A phenylalanine in a loop just beyond a helix marks this site on a DUF551 domain-containing protein from Gammaproteobacteria. Around it lie aliphatic side chains, glutamates and an arginine. The binder is a 124-residue nanobody, numbered sequentially rather than by an antibody scheme. All structures and binding changes here are computed predictions, not measurements.

Target sequence: MNWIEIKEKYPEQWLLVEADKAHTTPSKRRHLDRISVLEQCSDGSSAFKSYREILNVFPDREYYYVHTS

Starting nanobody: QVQLQESGGGLVQAGGSLRLSCATSTHNLRGYLIAWFRQAPGKEREFVAVLAIKYDLTDYANSVKNRFTISRDNAKNTVYLQMNSLKPEDTAVYYCAAVNIPGGTIRDGDYDNWGQGTQVTVSS

Folding the sequences together gives this model.
């Protein structure tokens, strides 16, 4: 899914996501081309906790915790 | 307090396939890593595959990538290791192991619940 589709499906929601495909723009910004939702989280603290957990297990993948609003 | 029991080991010819099962004592494994490790005679125990149930994410040792698949049947409280294109080098005792997240990785020292093991022998 792209970010527009995620925001429509998960409005006003904390998410843990994985970037399945991404690239760095010339302006040094990270653009996420394909995104998987790993967890719908109840708040920012739980999203961060889940982010730390999964990064410790699978450190070579690209994760974000984000709010869709 | 998760109890684990492996099954499905045996003798198979090189190029063959085998599916191992790891039966778990509970259906409540959402917060767990379930992993397969193996140990050949005279070698250290090595990581094979891991499943993070909460996230439905998997990873594999480089030596088994694209040949082995870890999966779960939620209805049966069972984690599987499908082993294809087997080689003599895959001969080992295979163990399933579990640890509650956080604190788990792919290192065998992080796992506190282990099965007894099942022997896989691949003949040339």
């Amino acid at each position: 899914m792209n970010w527009i589709e995620i925001k429509e499906k998960y409005p006003e929601q904390w998410l843990l996501v994985e970037a399945d495909k991404a690239h760095t723009t010339p302006s040094k910004r990270r653009h996420l081309d394909r995104i998987s939702v790993l967890e719908q989280c109840s708040d920012g603290s739980s999203a961060f906790k889940s982010y730390r957990e999964i990064l410790n297990v699978f450190p070579d993948r690209e994760y974000y915790y984000v709010h869709t609003s | 307090q998760v109890q684990l029991q492996e099954s499905g080991g045996g003798l198979v010819q090189a190029g063959g396939s085998l599916r191992l099962s790891c039966a778990t004592s509970t259906h409540n494994l959402r917060g767990y890593l379930i992993a397969w490790f193996r140990q050949a005679p005279g070698k250290e125990r090595e990581f094979v595959a891991v499943l993070a149930i909460k996230y439905d994410l998997t990873d594999y040792a480089n030596s088994v990538k694209n040949r082995f698949t870890i999966s779960r049947d939620n209805a049966k409280n069972t984690v599987y290791l499908q082993m294809n294109s087997l080689k003599p080098e895959d001969t080992a005792v295979y163990y399933c192991a579990a640890v509650n997240i956080p604190g788990g990785t792919i290192r065998d020292g992080d796992y506190d619940n282990w099965g007894q093991g099942t022997q896989v022998t691949v003949s040339s």

At the start, the binder's CDR2 makes most of the contacts. Its Val50, Ala52, Leu57 and Asp59 surround target Phe58, while its Lys54 and Tyr55 reach toward the glutamates. Binder Leu33 in CDR1 and Ile101 in CDR3 meet the target helix. Each step mutates the template, meaning the best design so far.

The predicted affinity of the D59G+I101L variant, set against the starting design, comes out ahead. Binder Asp59 rests against target Phe58, whereas glycine only grazes Phe58 and Arg61. Removing a carboxylate from beside a nonpolar ring may help, though this step cannot separate the mutations. Leu101 keeps the isoleucine's contact with target Glu53, which binder Pro102 now meets too. This variant becomes the template.

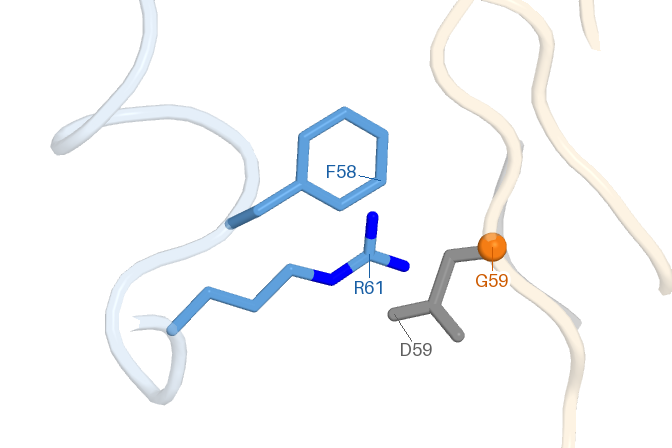
D59G near target Phe58 and Arg61, with the old side chain gray, the new one orange and target residues blue. In every panel, a dashed line is a polar contact in that particular model; the text follows the consensus of the predictions, so the two can differ.

Judged against the template, L33W confers greatly diminished predicted binding. Binder Leu33 lies against target Val57, but with tryptophan there the complex cannot be placed reliably. The indole is probably too bulky for the space. Leucine stays.

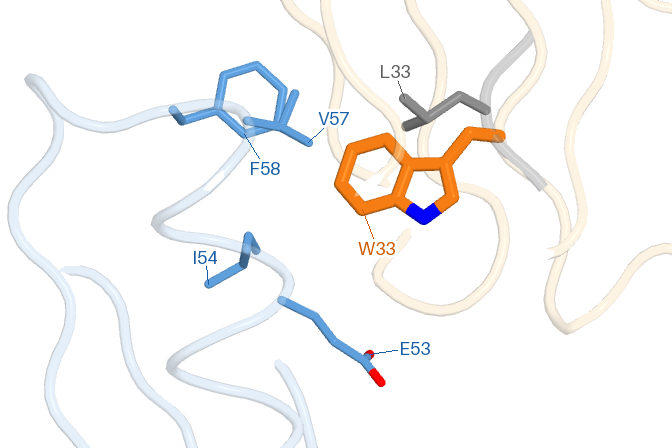
L33W with target Glu53, Ile54, Val57 and Phe58.

Swap in A52V and the nanobody ends up a stronger binder in the model. In CDR2, Ala52 only skims target Ile54 and Phe58, while valine sits snugly against both, plausibly filling a hydrophobic gap. Nearby, binder Tyr55 moves its hydrogen bond from target Glu53 to Glu39 and leaves Ser50, and binder Lys54 loses its salt bridge to Glu53. A52V joins the template.

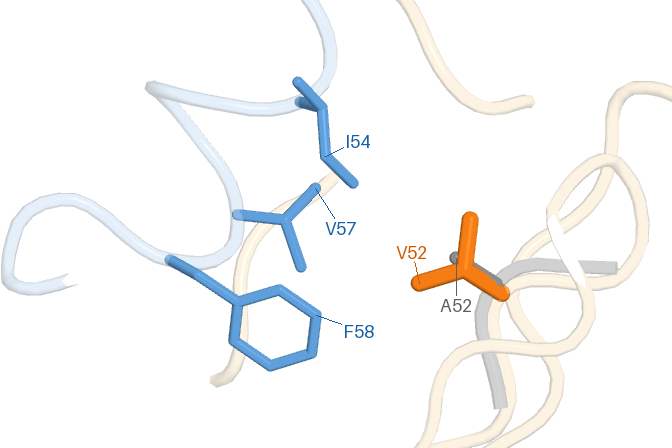
A52V with target Ile54, Val57 and Phe58.

For the Y55H variant, the predicted strength of binding shrinks sharply. Binder Tyr55 spans target Leu16, Leu38, Glu39 and Ile54 and hydrogen-bonds to Glu39. Histidine yields no dependable binding mode, perhaps because its smaller, more polar ring cannot both cover that patch and reach the glutamate. Tyrosine stays.

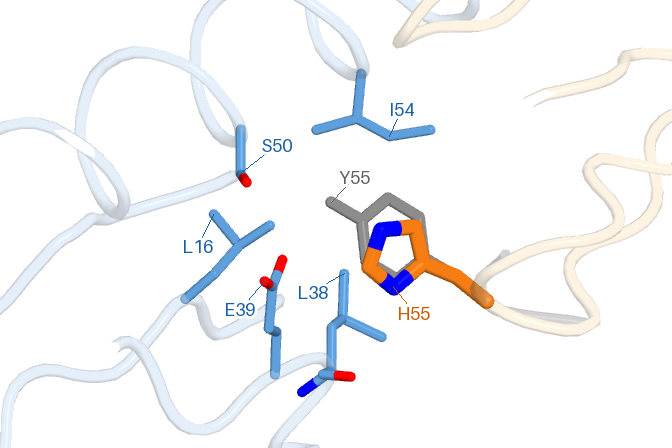
Y55H laid onto the earlier pose, with target Leu16, Leu38, Glu39, Ser50 and Ile54.

Where Y55R+G59T is made, the binder's computed affinity drops steeply. The nanobody docks differently, giving up the contacts of its Tyr55. Arg55 lies against target Trp14 and His67 and hydrogen-bonds to Ser69, while Thr59 meets target Phe48 and hydrogen-bonds to Tyr65. These contacts belong to another pose and do not show which mutation upsets the original one. Neither is kept.

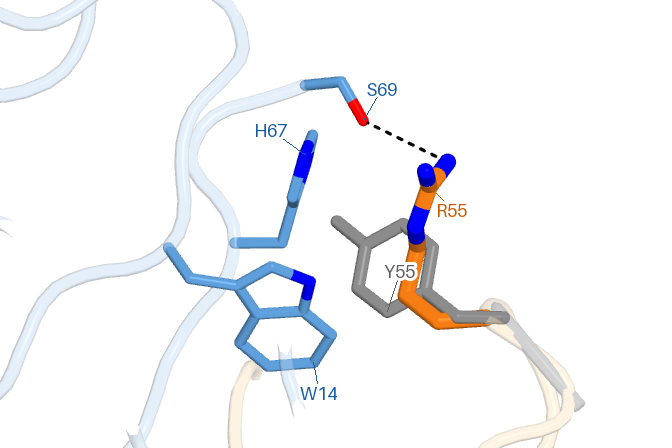
Y55R with the old binder laid onto the new pose, beside target Trp14, His67 and Ser69.

The modelled affinity of the Y55D variant, set against the template, comes out far behind. No trustworthy complex emerges. Aspartate would strip the aromatic cover from the target's leucines and bring negative charge toward its Glu39, both likely costs. The template is unchanged.

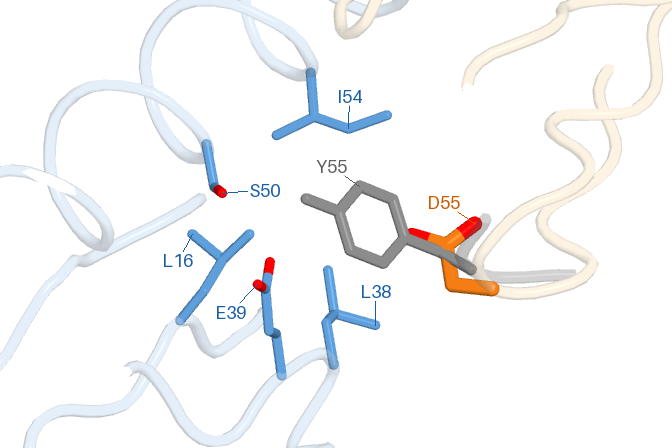
Y55D laid onto the earlier pose, with target Leu16, Leu38, Glu39, Ser50 and Ile54.

Judged against the template, L33G+G59K confers much weaker predicted binding. The docking becomes uncertain. Gly33 has no side chain to offer target Val57, and Lys59 would put a long, positive group near target Phe58 and Arg61. Either could be responsible, and both are dropped.

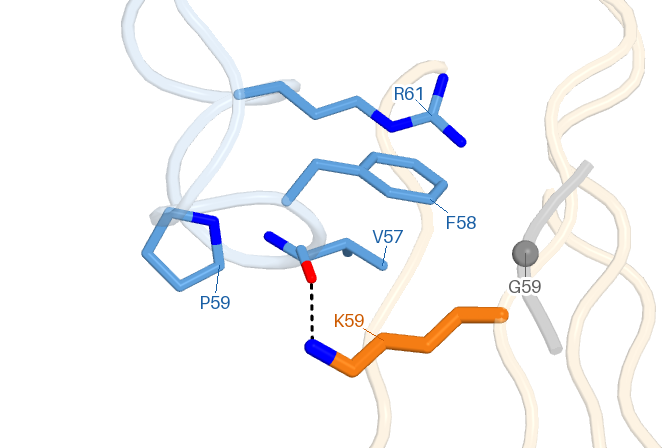
G59K with target Val57, Phe58, Pro59 and Arg61.

Swap in Y55S+G104S and the nanobody is expected to end up a far weaker binder. Its position on the target is unresolved. Serine keeps a hydroxyl at binder position 55 but lacks tyrosine's ring and reach. The CDR3 mutation adds a side chain where Gly104 brushes target Asn56 and Val57, and its share of the loss is unknown. The template stands.

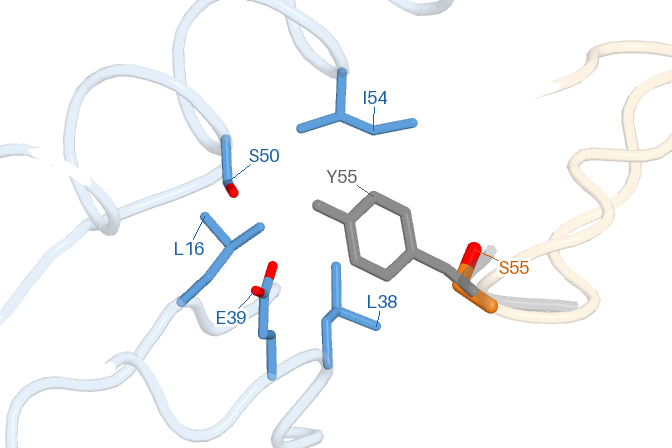
Y55S laid onto the earlier pose, with target Leu16, Leu38, Glu39, Ser50 and Ile54.

For the K54P+G104K variant, computed binding strength shrinks drastically. No convincing pose remains. Proline cannot make the salt bridge from binder Lys54 to target Glu39 and may distort CDR2, while Lys104 adds bulk and charge at the CDR3 glycine. Their effects cannot be separated, and neither carries forward.

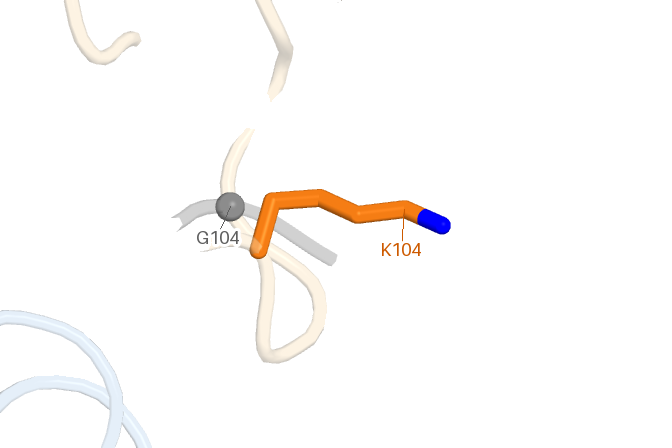
G104K laid onto the earlier pose, with no target residue close enough to draw.

Where L57V+T105G is made, predicted affinity is roughly preserved. Binder Val57 meets target Leu38, Ile54 and Phe58 just as leucine does, and Gly105 keeps only the threonine's faint touch on target Val57. Binder Lys54 and Tyr55 switch their polar bonds from target Glu39 to Glu53, with Tyr55 regaining Ser50, which suggests that either glutamate can serve. With no clear gain, the template stays.

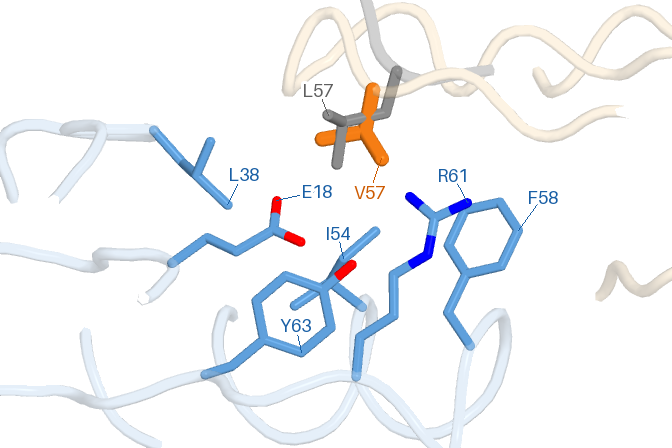
L57V with target Glu18, Leu38, Ile54, Phe58, Arg61 and Tyr63.

The predicted affinity of the G104D variant, set against the template, comes out far behind. The complex can no longer be modelled with confidence, and the slight contact of binder Gly104 with target Asn56 and Val57 does not explain why. CDR3 may need glycine's backbone freedom here, which would also fit the serine and lysine variants. Glycine stays.

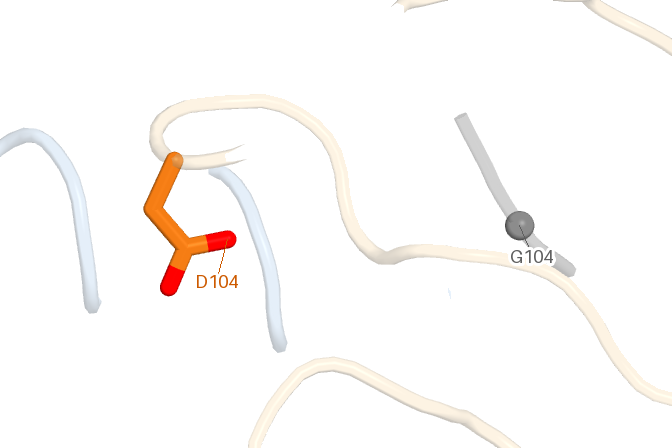
G104D laid onto the earlier pose, with no target residue close enough to draw.

Judged against the template, L101I confers essentially no change in modelled binding. Both isomers lean on target Glu53 from CDR3. Since this undoes half of the first step at no evident cost, D59G is the likelier source of that gain. The template keeps Leu101.

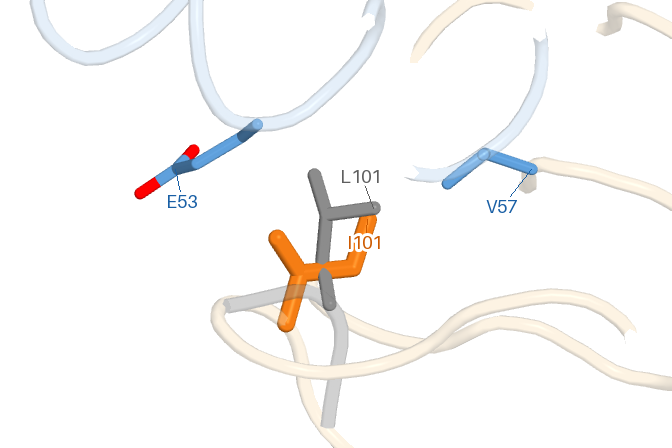
L101I with target Glu53 and Val57.

Swap in P102S+G103R and the nanobody ends up a stronger predicted binder. Binder Ser102 touches target Glu53 more lightly than proline does, and neither glycine nor arginine at 103 holds a lasting contact. The contacts leave the gain unexplained, though CDR3 shape or added positive charge near an acidic surface might contribute. Both mutations enter the template.

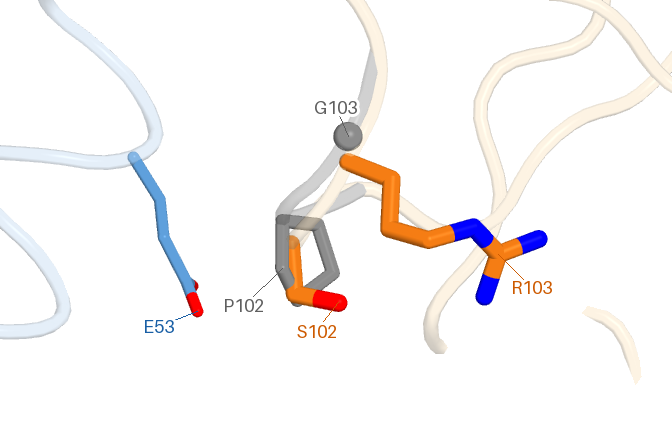
P102S+G103R with target Glu53.

For the L57F+L101F variant, the expected strength of binding shrinks severely. No reliable arrangement is found. Binder Leu57 fits among target Leu38, Ile54 and Phe58, and binder Leu101 lies along target Glu53. A rigid ring could crowd either spot, so both leucines remain.

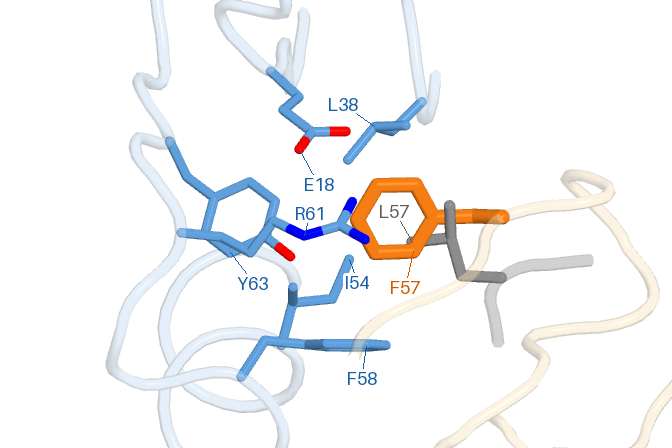
L57F with target Glu18, Leu38, Ile54, Phe58, Arg61 and Tyr63.

Where G59P+L101S is made, modelled affinity falls a long way. The binding mode is left undefined. Proline would constrain the binder backbone near target Phe58 and Arg61, and serine would remove most of the side chain lying along target Glu53. Either may matter, and the pair is discarded.

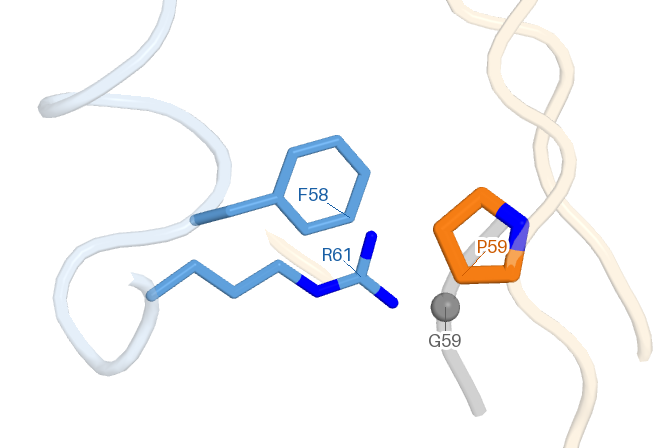
G59P with target Phe58 and Arg61.

The computed affinity of the L57E+T58G variant, set against the template, comes out far behind. The nanobody finds no settled position. Binder Glu57 would bring charge among target Leu38, Ile54 and Phe58. Binder Thr58 hydrogen-bonds to target Arg61 through its backbone, which glycine could also do, though it may loosen the chain. Neither mutation is tested alone or retained.

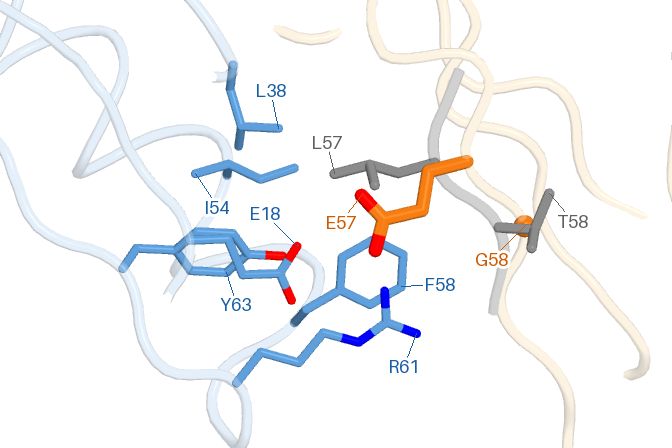
L57E+T58G laid onto the earlier pose, with target Glu18, Leu38, Ile54, Phe58, Arg61 and Tyr63.

Judged against the template, V52L confers greatly diminished predicted binding. Leucine keeps valine's contacts with target Ile54 and Phe58 and adds Val57, but its neighbours shift. Binder Tyr55 loses target Leu38 and trades its hydrogen bond to Glu39 for one to Ser50. Binder Lys54 gains a salt bridge to target Glu53, and binder Thr105 leaves target Asn56. Leucine probably overfills a space that alanine underfills, so valine stays.

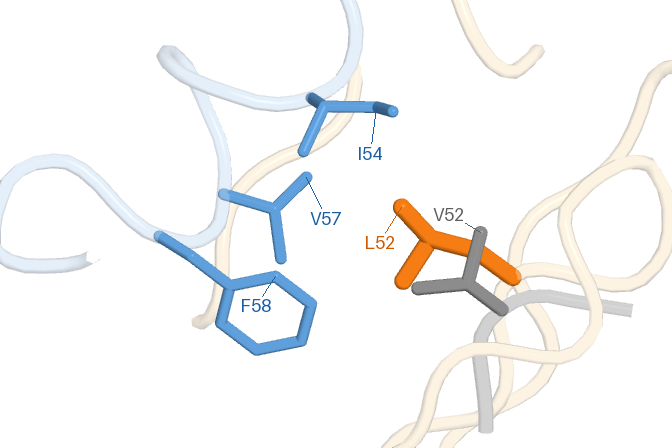
V52L with target Ile54, Val57 and Phe58.

The best design overall carries A52V+D59G+I101L+P102S+G103R. It is predicted to bind far better than the start, with a confidently modelled interface.

Final nanobody: QVQLQESGGGLVQAGGSLRLSCATSTHNLRGYLIAWFRQAPGKEREFVAVLVIKYDLTGYANSVKNRFTISRDNAKNTVYLQMNSLKPEDTAVYYCAAVNLSRGTIRDGDYDNWGQGTQVTVSS

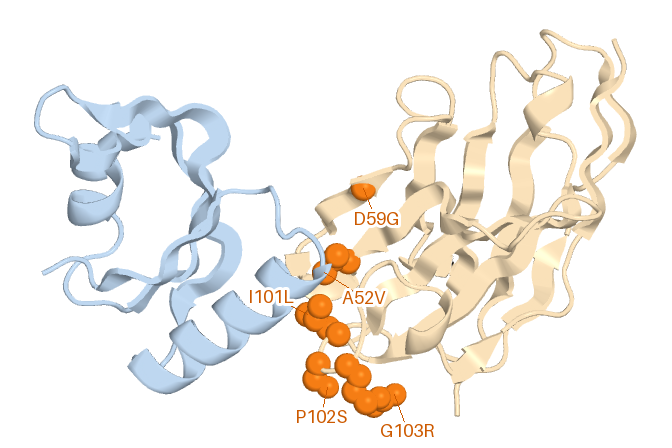
The final complex, with the target pale blue, the binder pale orange and side chains that differ from the start as orange spheres.

The predictions favor compact aliphatic side chains around the target's Leu38, Ile54, Val57 and Phe58. On the binder, that means Leu33, Val50, valine specifically at 52, and leucine or valine at 57. They favor binder Tyr55 over every replacement tried, with its ring on the target's hydrophobic patch and its hydroxyl near a glutamate. Binder Lys54 pairs with target Glu39 or Glu53, and the backbone of binder Thr58 holds target Arg61. Glycine is preferred at binder positions 59 and 104, leucine or isoleucine at 101, and serine and arginine together at 102 and 103. The predictions argue against extra bulk at 33 or 52, replacing Tyr55 or Gly104 and, less certainly, a charge or ring at 57.